# Designing a minibinder against a CENP-V/GFA domain-containing protein

Target sequence: MTFPIQGSCQCGQVTYKLLSEPLMVVACHCKECQKLSTSAFSITALVNADTVEFNGEMKEWIRVAESGNLNGAKFCPTCGNRIYHFNPAEPDKIKLKPSNLSDTGIIHPVAHVWVSEKQDWYVIPEGVAVYDKQP

Starting minibinder: GLAARQELERLFAEDPELAPLPREFFERRLDRAEAAGRPMTPEEVRAAFADAKRGFFSLFYPNGSHNYKDNLV

In silico complex, binder last:
């Protein structure tokens, strides 16, 4: 596996290149992550914004989270596919949704977090760090 | 290589703030670099470690706050 690694939304209108290793990959089981991923959990690859090159039109949704922090989402306006999340106050880091990568070999969560909200049927693999909430 | 792995061990020993981070993530990164024929130098390991430290705090402790899951969404 070598960089860059190509990624795209479901319809192909948005494409991106990941230029280097993510800083961290995490699986989150909280109810919000279940909702955004329409899955048992979401996977986030935290990356420096300057290690990803995006092409195509993305639409943005910004909300005020319960903490008071702004939470931004970028998605393809054509197919709806979520591409990344970000905090506008910390623009140098982005939370990539990495399952769109052409090579998913780098998707190896270091931790499963918010497992207090995990769907019961799912079994977390042995040997990975597990947190009821977060570290 | 050996020098890169020794540097990784030194960094974890010297930085207790990253004690919760699994070492396996960095070890896989070293393994991938070696398999690609571009093994990491100790300087590259130090830079990667510093970036991961900043990322950990950005992800879990934005604004010094803990226990808000909206930071992970």
């Amino acid at each position: 596996m070598t960089f860059p690694i190509q990624g795209s939304c479901q319809c192909g209108q948005v494409t991106y290149k990941l230029l280097s290793e993510p800083l961290m990959v995490v699986a989150c089981h909280c109810k919000e992550c279940q909702k955004l991923s329409t899955s048992a959990f979401s996977i986030t690859a935290l990356v420096n914004a300057d290690t990803v090159e995006f092409n195509g039109e993305m639409k943005e949704w910004i909300r005020v989270a319960e903490s008071g922090n702004l939470n931004g989402a970028k998605f393809c306006p054509t197919c709806g596919n979520r591409i990344y999340h970000f905090n506008p106050a910390e623009p140098d880091k982005i939370k990539l949704k990495p399952s769109n990568l052409s090579d998913t070999g780098i998707i190896h969560p270091v931790a499963h977090v918010w497992v207090s909200e995990k769907q019961d049927w799912y079994v977390i693999p042995e040997g990975v760090a597990v947190y009821d909430k977060q570290p | 290589g050996l020098a890169a792995r020794q540097e990784l061990e030194r960094l974890f020993a010297e930085d207790p703030e990253l004690a919760p981070l699994p070492r396996e993530f960095f070890e896989r990164r070293l393994d991938r670099a070696e398999a690609a024929g571009r093994p990491m130098t100790p300087e590259e390991v130090r830079a990667a470690f510093a970036d991961a430290k900043r990322g950990f705090f950005s992800l879990f402790y934005p604004n010094g706050s803990h226990n808000y899951k909206d930071n992970l969404v």

All structures here are computed, and each effect comes from comparing predicted interfaces rather than from measurement.

## Helix 2 and the C-terminal loop

Relative to the starting design, P20D in binder helix 2 seems to leave predicted complex formation unaffected. The proline only grazes target Y131 and P135, and the aspartate is similarly peripheral to target A129 and Y131, which may explain the tolerance. The starting design remains the running best.

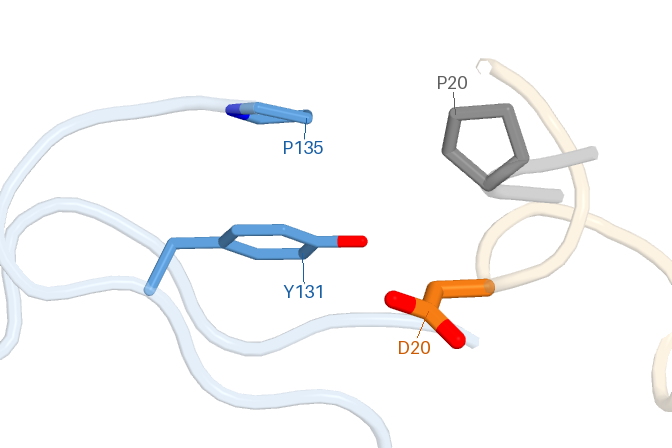
P20D beside target Y131 and P135, with the old side chain in gray, the new one in orange and target residues in blue. Throughout, dashed lines are the polar contacts of just the one model drawn; the discussion ignores those that don't recur across predictions.

A variant carrying P62A/Y68R in the C-terminal loop is predicted to roughly match the running best in binding. Binder position 62 makes little contact either way. Y68 lies against target S67, whereas R68 forms a salt bridge with target E66. The new charge pair brings no evident net benefit, and neither substitution is kept.

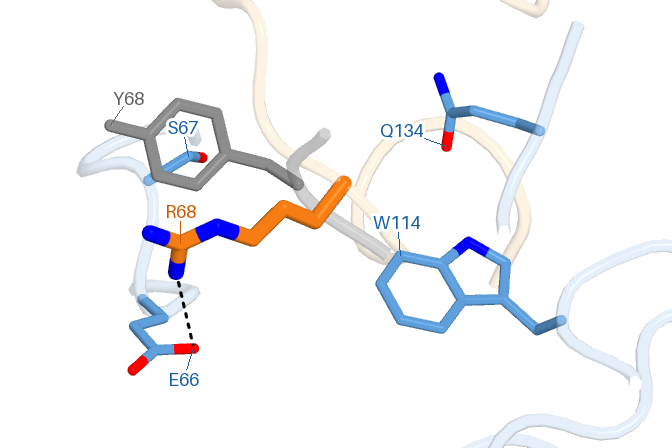
Y68R with target E66, S67, W114 and Q134.

In the predictions, L21P/P22A/F56Y/L59F appears to compromise binding and is set aside. Beforehand, helix 2 brushes target M24 through L21 and meets target V110 through P22. In helix 3, F56 rests on target M24 and P135, and L59 on target V26. Larger side chains might crowd this nonpolar patch, but the variant cannot be placed reliably, so the cause is unresolved.

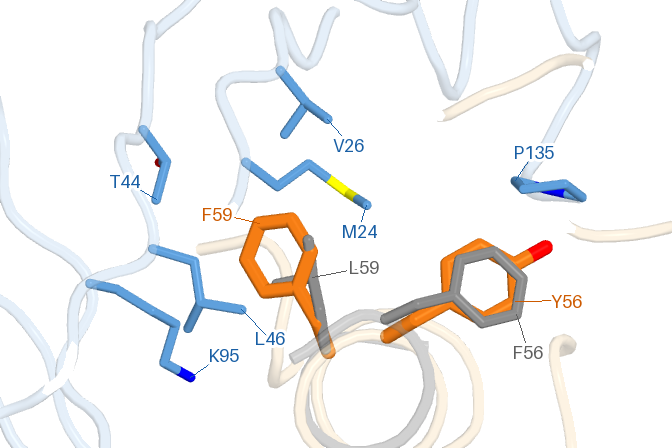
L59F and F56Y with target M24, V26 and P135.

Relative to the running best, E24L/F25Q in helix 2 seems to favor complex formation in the model. E24 hardly reaches target G127, while L24 settles against the nonpolar target V110. Q25 retains the phenylalanine's contacts with target L23, M24 and V110 and adds hydrogen bonds to the backbone of target P22 and V25. An amide can satisfy exposed backbone groups as a phenyl ring cannot. Either substitution could account for the gain, and both are carried forward.

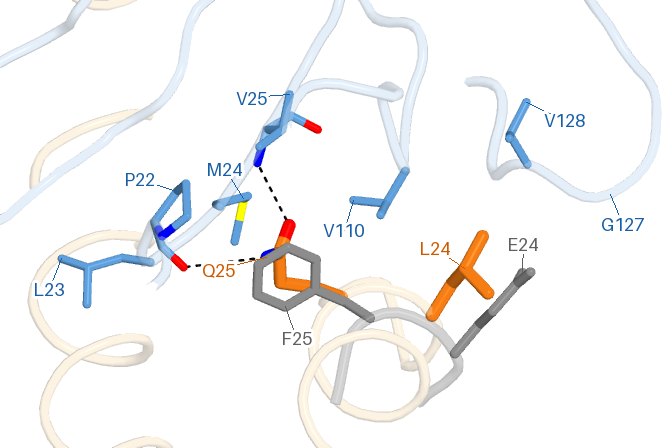
F25Q and E24L with target P22, L23, M24, V25 and V110.

## Helix 3 and its flanking contacts

The binder carrying D51V/F60L/H66S/V73Y is predicted to bind far less well than the running best and is dropped. In helix 3, D51 makes polar contacts with target N48 and K93, and F60 covers target V113, Q134 and P135. In the loop, H66 hydrogen bonds to the backbone of target P135, and V73 sits against target C33. Lost polar bonds, a missing ring or a bulkier terminus could each matter, but no dependable structure emerges to distinguish them.

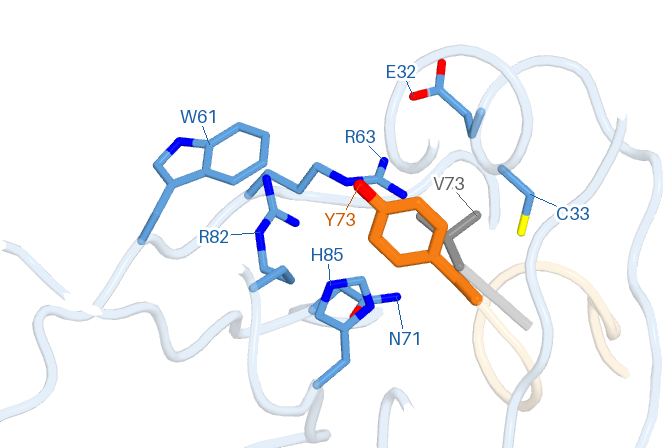
V73Y with target E32, C33 and H85.

As modelled, D51L/Y68R appears to weaken binding and is not kept. In helix 3, leucine gives up the aspartate's hydrogen bond to target N48 and salt bridge with target K93, and only skims target L23. In the loop, R68 stays against target S67 and gains a backbone hydrogen bond with target Q134. Since Y68R is tolerated alongside P62A, suspicion falls on D51L.

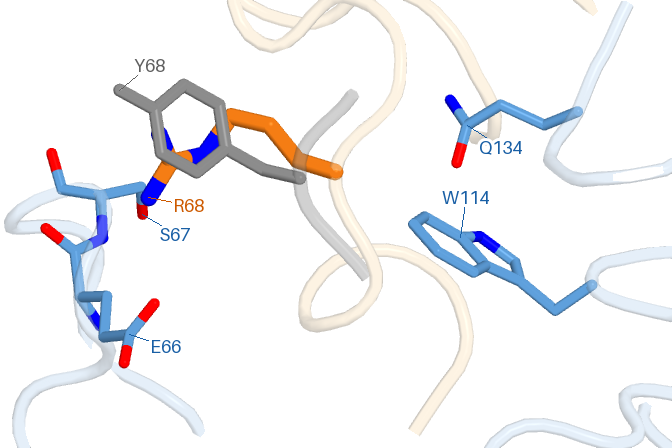
Y68R beside target E66, S67 and Q134.

Compared with the running best, A36Q/L59K/N71D/V73S seems to strongly disfavor predicted complex formation and is discarded. Binder A36 in helix 2 and L59 in helix 3 touch the target only lightly. In the loop, binder N71 makes a backbone hydrogen bond with target K95, and V73 contacts target C33. The new charges or the loss of valine's nonpolar surface may be responsible, though the bound arrangement is too uncertain to tell.

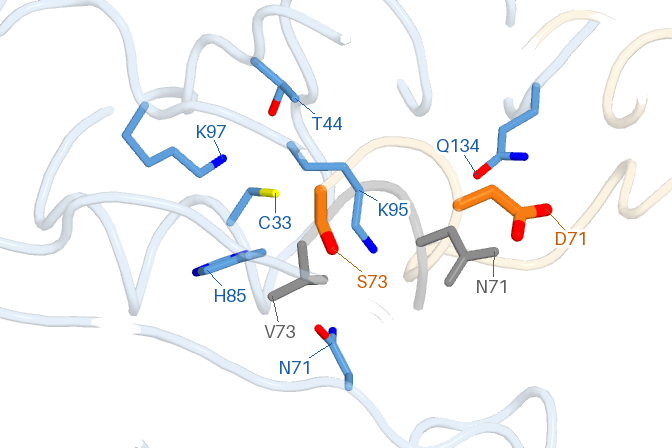
V73S and N71D with target C33, H85, K95 and K97.

A variant with R32E/Y68F is expected to bind less well than the running best, which stays in place. R32 in helix 2 lies along target M1 and forms a salt bridge with target E21. Glutamate loses that bridge and may be repelled by the like charge. In the loop, F68 exchanges the tyrosine's packing against target E66 and S67 for a backbone hydrogen bond with target Q134, so either site could contribute.

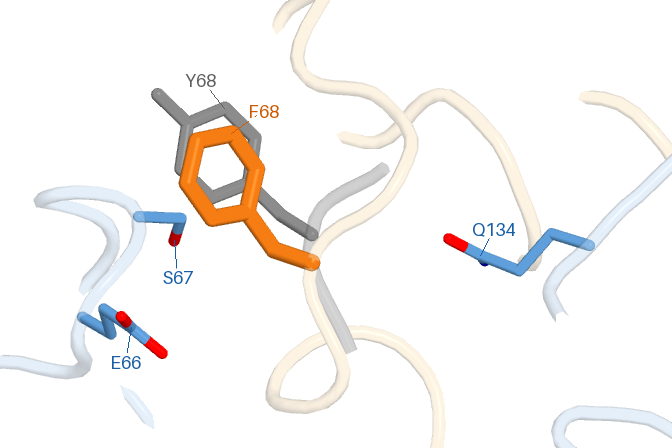
Y68F with target E66, S67 and Q134.

On its own, D51L appears to compromise predicted binding and is not retained. This helix 3 position again loses its bonds to target N48 and K93, and leucine makes only glancing contact with target L23. A carboxylate probably suits these polar neighbors better than a hydrocarbon does, which could also explain the result for D51L/Y68R.

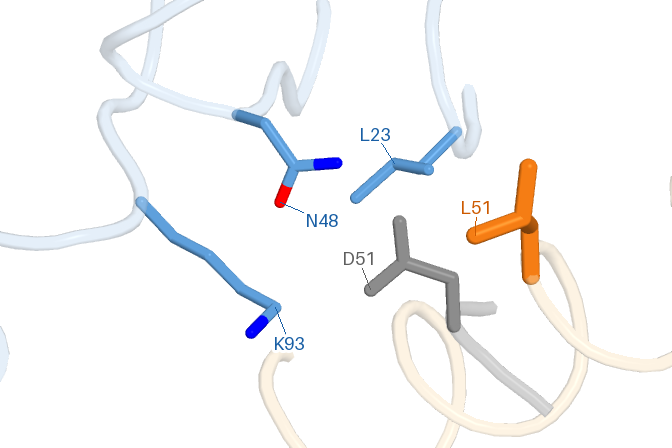
D51L with target L23, N48 and K93.

## The loop and the helix 2 face

Relative to the running best, Q25M/Y61V/D70N/L72M seems to greatly disfavor computed complex formation and is rejected. In helix 2, methionine cannot reproduce the amide hydrogen bonds of Q25. In the loop, Y61 bonds to the backbone of target P135, D70 bonds to target S67, and L72 nestles against target C28 and V113. With no trustworthy model of the new complex, the loss cannot be assigned to one site.

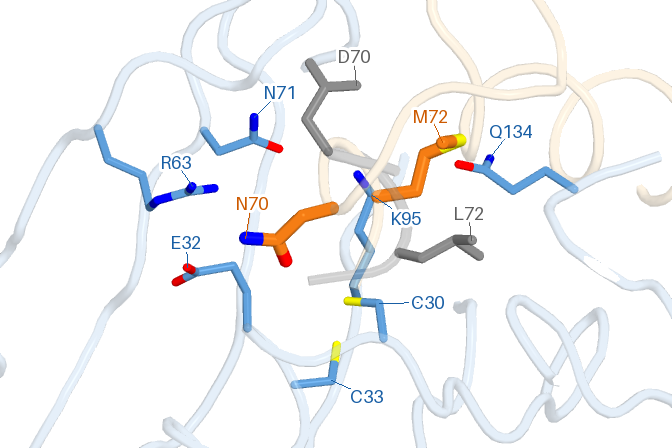
L72M and D70N with target C30, C33, R63 and N71.

The binder carrying P22K/V73W falls far short of the running best in predicted binding and is also dropped. Binder P22 in helix 2 contacts target M24 and V110, while the terminal V73 meets target C33 and makes a backbone hydrogen bond with target H85. Tryptophan may be too large there, although the variant has no reliable placement and the added lysine could also contribute.

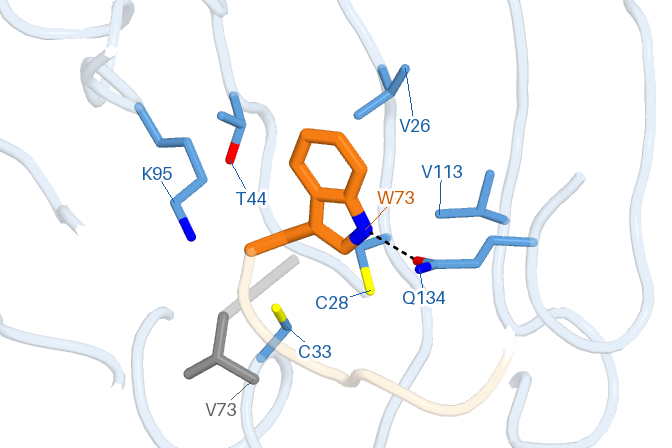
V73W with target V26, C28, C33 and V113.

In the calculations, F12L/Y68F appears to boost binding, and this variant becomes the running best. Position 12 in binder helix 1 has no persistent target contact before or after, and F68 in the loop lies against target E66 and S67 just as tyrosine does. The contacts do not explain the gain. The result does make R32E the likelier liability in R32E/Y68F.

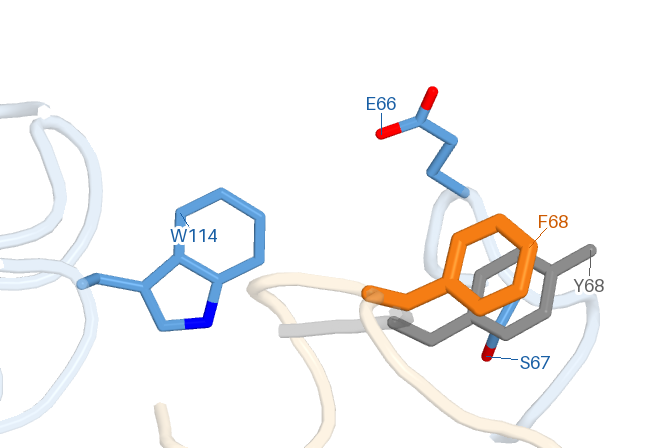
Y68F with target E66, S67 and W114.

Against the running best, P22A in helix 2 seems to favor predicted complex formation and is carried forward. In this background, neither proline nor alanine steadily touches the target. Elsewhere, binder L21 gains contact with target Y131, and F68 moves from target E66 and S67 to target W114 and Q134. The benefit is probably indirect, perhaps through an adjustment of the helix.

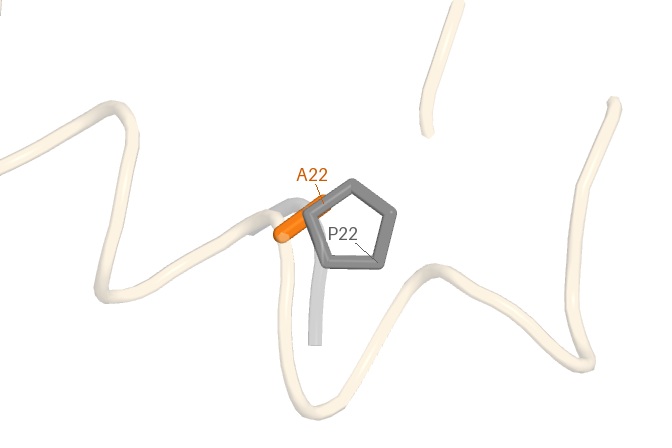
P22A, with no target residue near enough to be drawn.

A variant carrying the reversion Q25F is predicted to bind far less well than the running best, so glutamine stays. In helix 2, Q25 fits against target L23, M24 and V110 while hydrogen bonding to the backbone of target V25. Phenylalanine cannot make that bond, a plausible reason why no well-defined complex results. The starting design does accommodate F25, so the size of the penalty likely depends on the surrounding sequence.

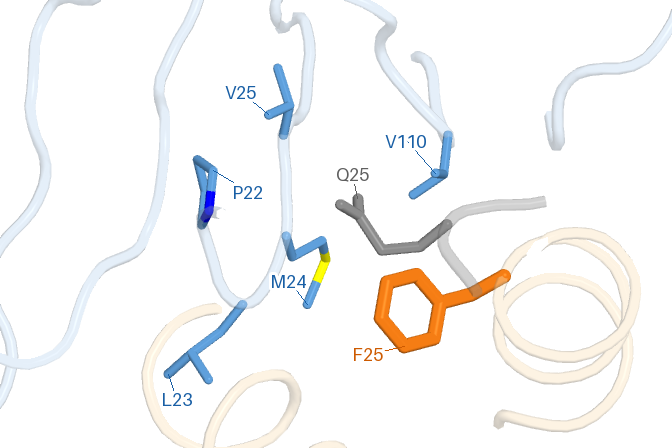
Q25F with target L23, M24, V25 and V110.

By prediction, L18V/L21P/F57K/H66P appears to strengthen binding, and all four substitutions enter the running best. In helix 2, P21 keeps the leucine's contacts with target M24, A111 and Y131 and trades target P135 for A129. Proline is often tolerated near the start of a helix, and its compact ring may suit this nonpolar surface. Binder K57 in helix 3 and the loop residues V18 and P66 make no lasting target contact, but none of the four is tested alone. D51 loses its bonds to target N48 and K93, so these seem dispensable here.

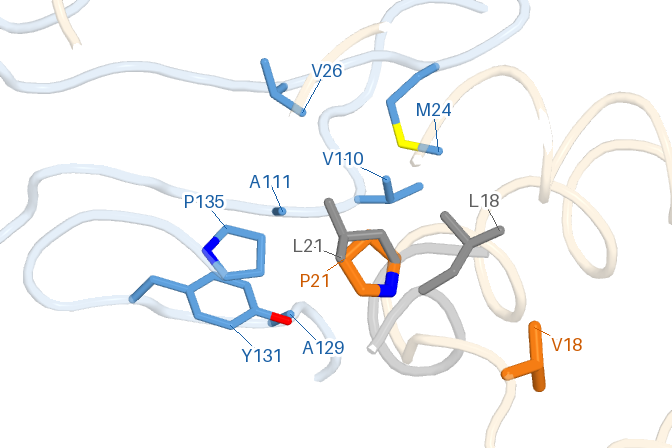
L21P and L18V with target M24, A111, A129 and Y131.

Relative to the running best, R28K/R32Y/L59E/F68L seems to sharply disfavor modelled complex formation and is not adopted. In helix 2, K28 loses the arginine's hydrogen bonds to the backbone of target H108 and P109, and Y32 touches target E21 without a salt bridge. In helix 3, the charged E59 leaves the nonpolar target M24 and V26. In the loop, L68 meets target Q134 instead of S67. The binder also shifts, and its F60 loses target V26 and V113, so the damage may have several sources.

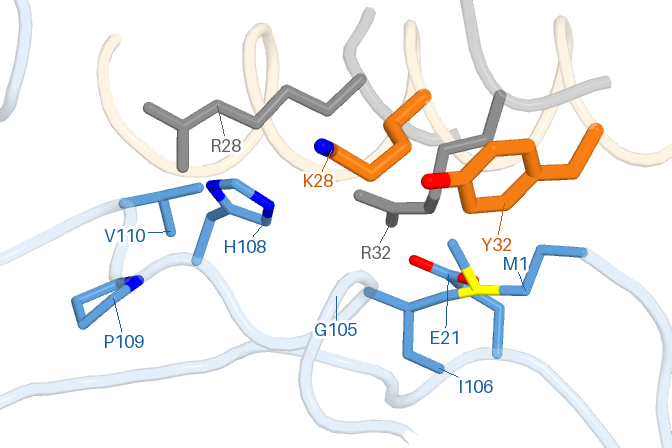
R32Y and R28K with target M1, E21, I106, H108 and P109.

## The interface as a whole

The best design overall combines F12L/L18V/L21P/P22A/E24L/F25Q/F57K/H66P/Y68F. It is predicted to bind far better than the starting design, and its interface is modelled with confidence.

Final sequence: GLAARQELERLLAEDPEVAPPARLQFERRLDRAEAAGRPMTPEEVRAAFADAKRGFKSLFYPNGSPNFKDNLV

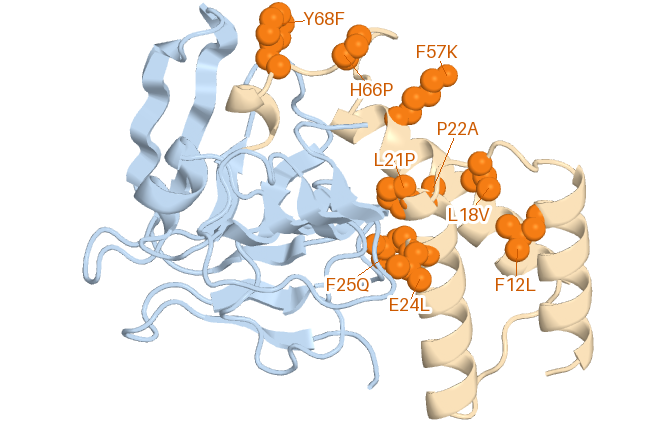
The final complex, with the target in pale blue, the binder in pale orange and side chains that differ from the start as orange spheres.

Along binder helix 2, the predictions favor nonpolar packing interleaved with polar bonds. P21 lies against target M24, A111 and Y131, and L24 against target V110 and V128. Glutamine at position 25, whose amide reaches the target backbone, has direct support from a single substitution, as does alanine over proline at position 22. Arginines seem to suit position 28, beside the backbone of target H108 and P109, and position 32, opposite target E21.

In helix 3, the favored design keeps hydrophobic F56, L59 and F60 over target M24, V26, V113 and P135, with aspartate preferred to leucine at position 51. Its loop pairs K69 with target E117, uses D70 for hydrogen bonds around target S67, and ends in a small nonpolar V73 against target C33 and L36.

The predictions argue most directly against Q25F and D51L. They also caution against removing the arginines at binder positions 28 and 32, placing a charge at 59, or making 73 bulky or polar, although those changes are seen only in combination with others.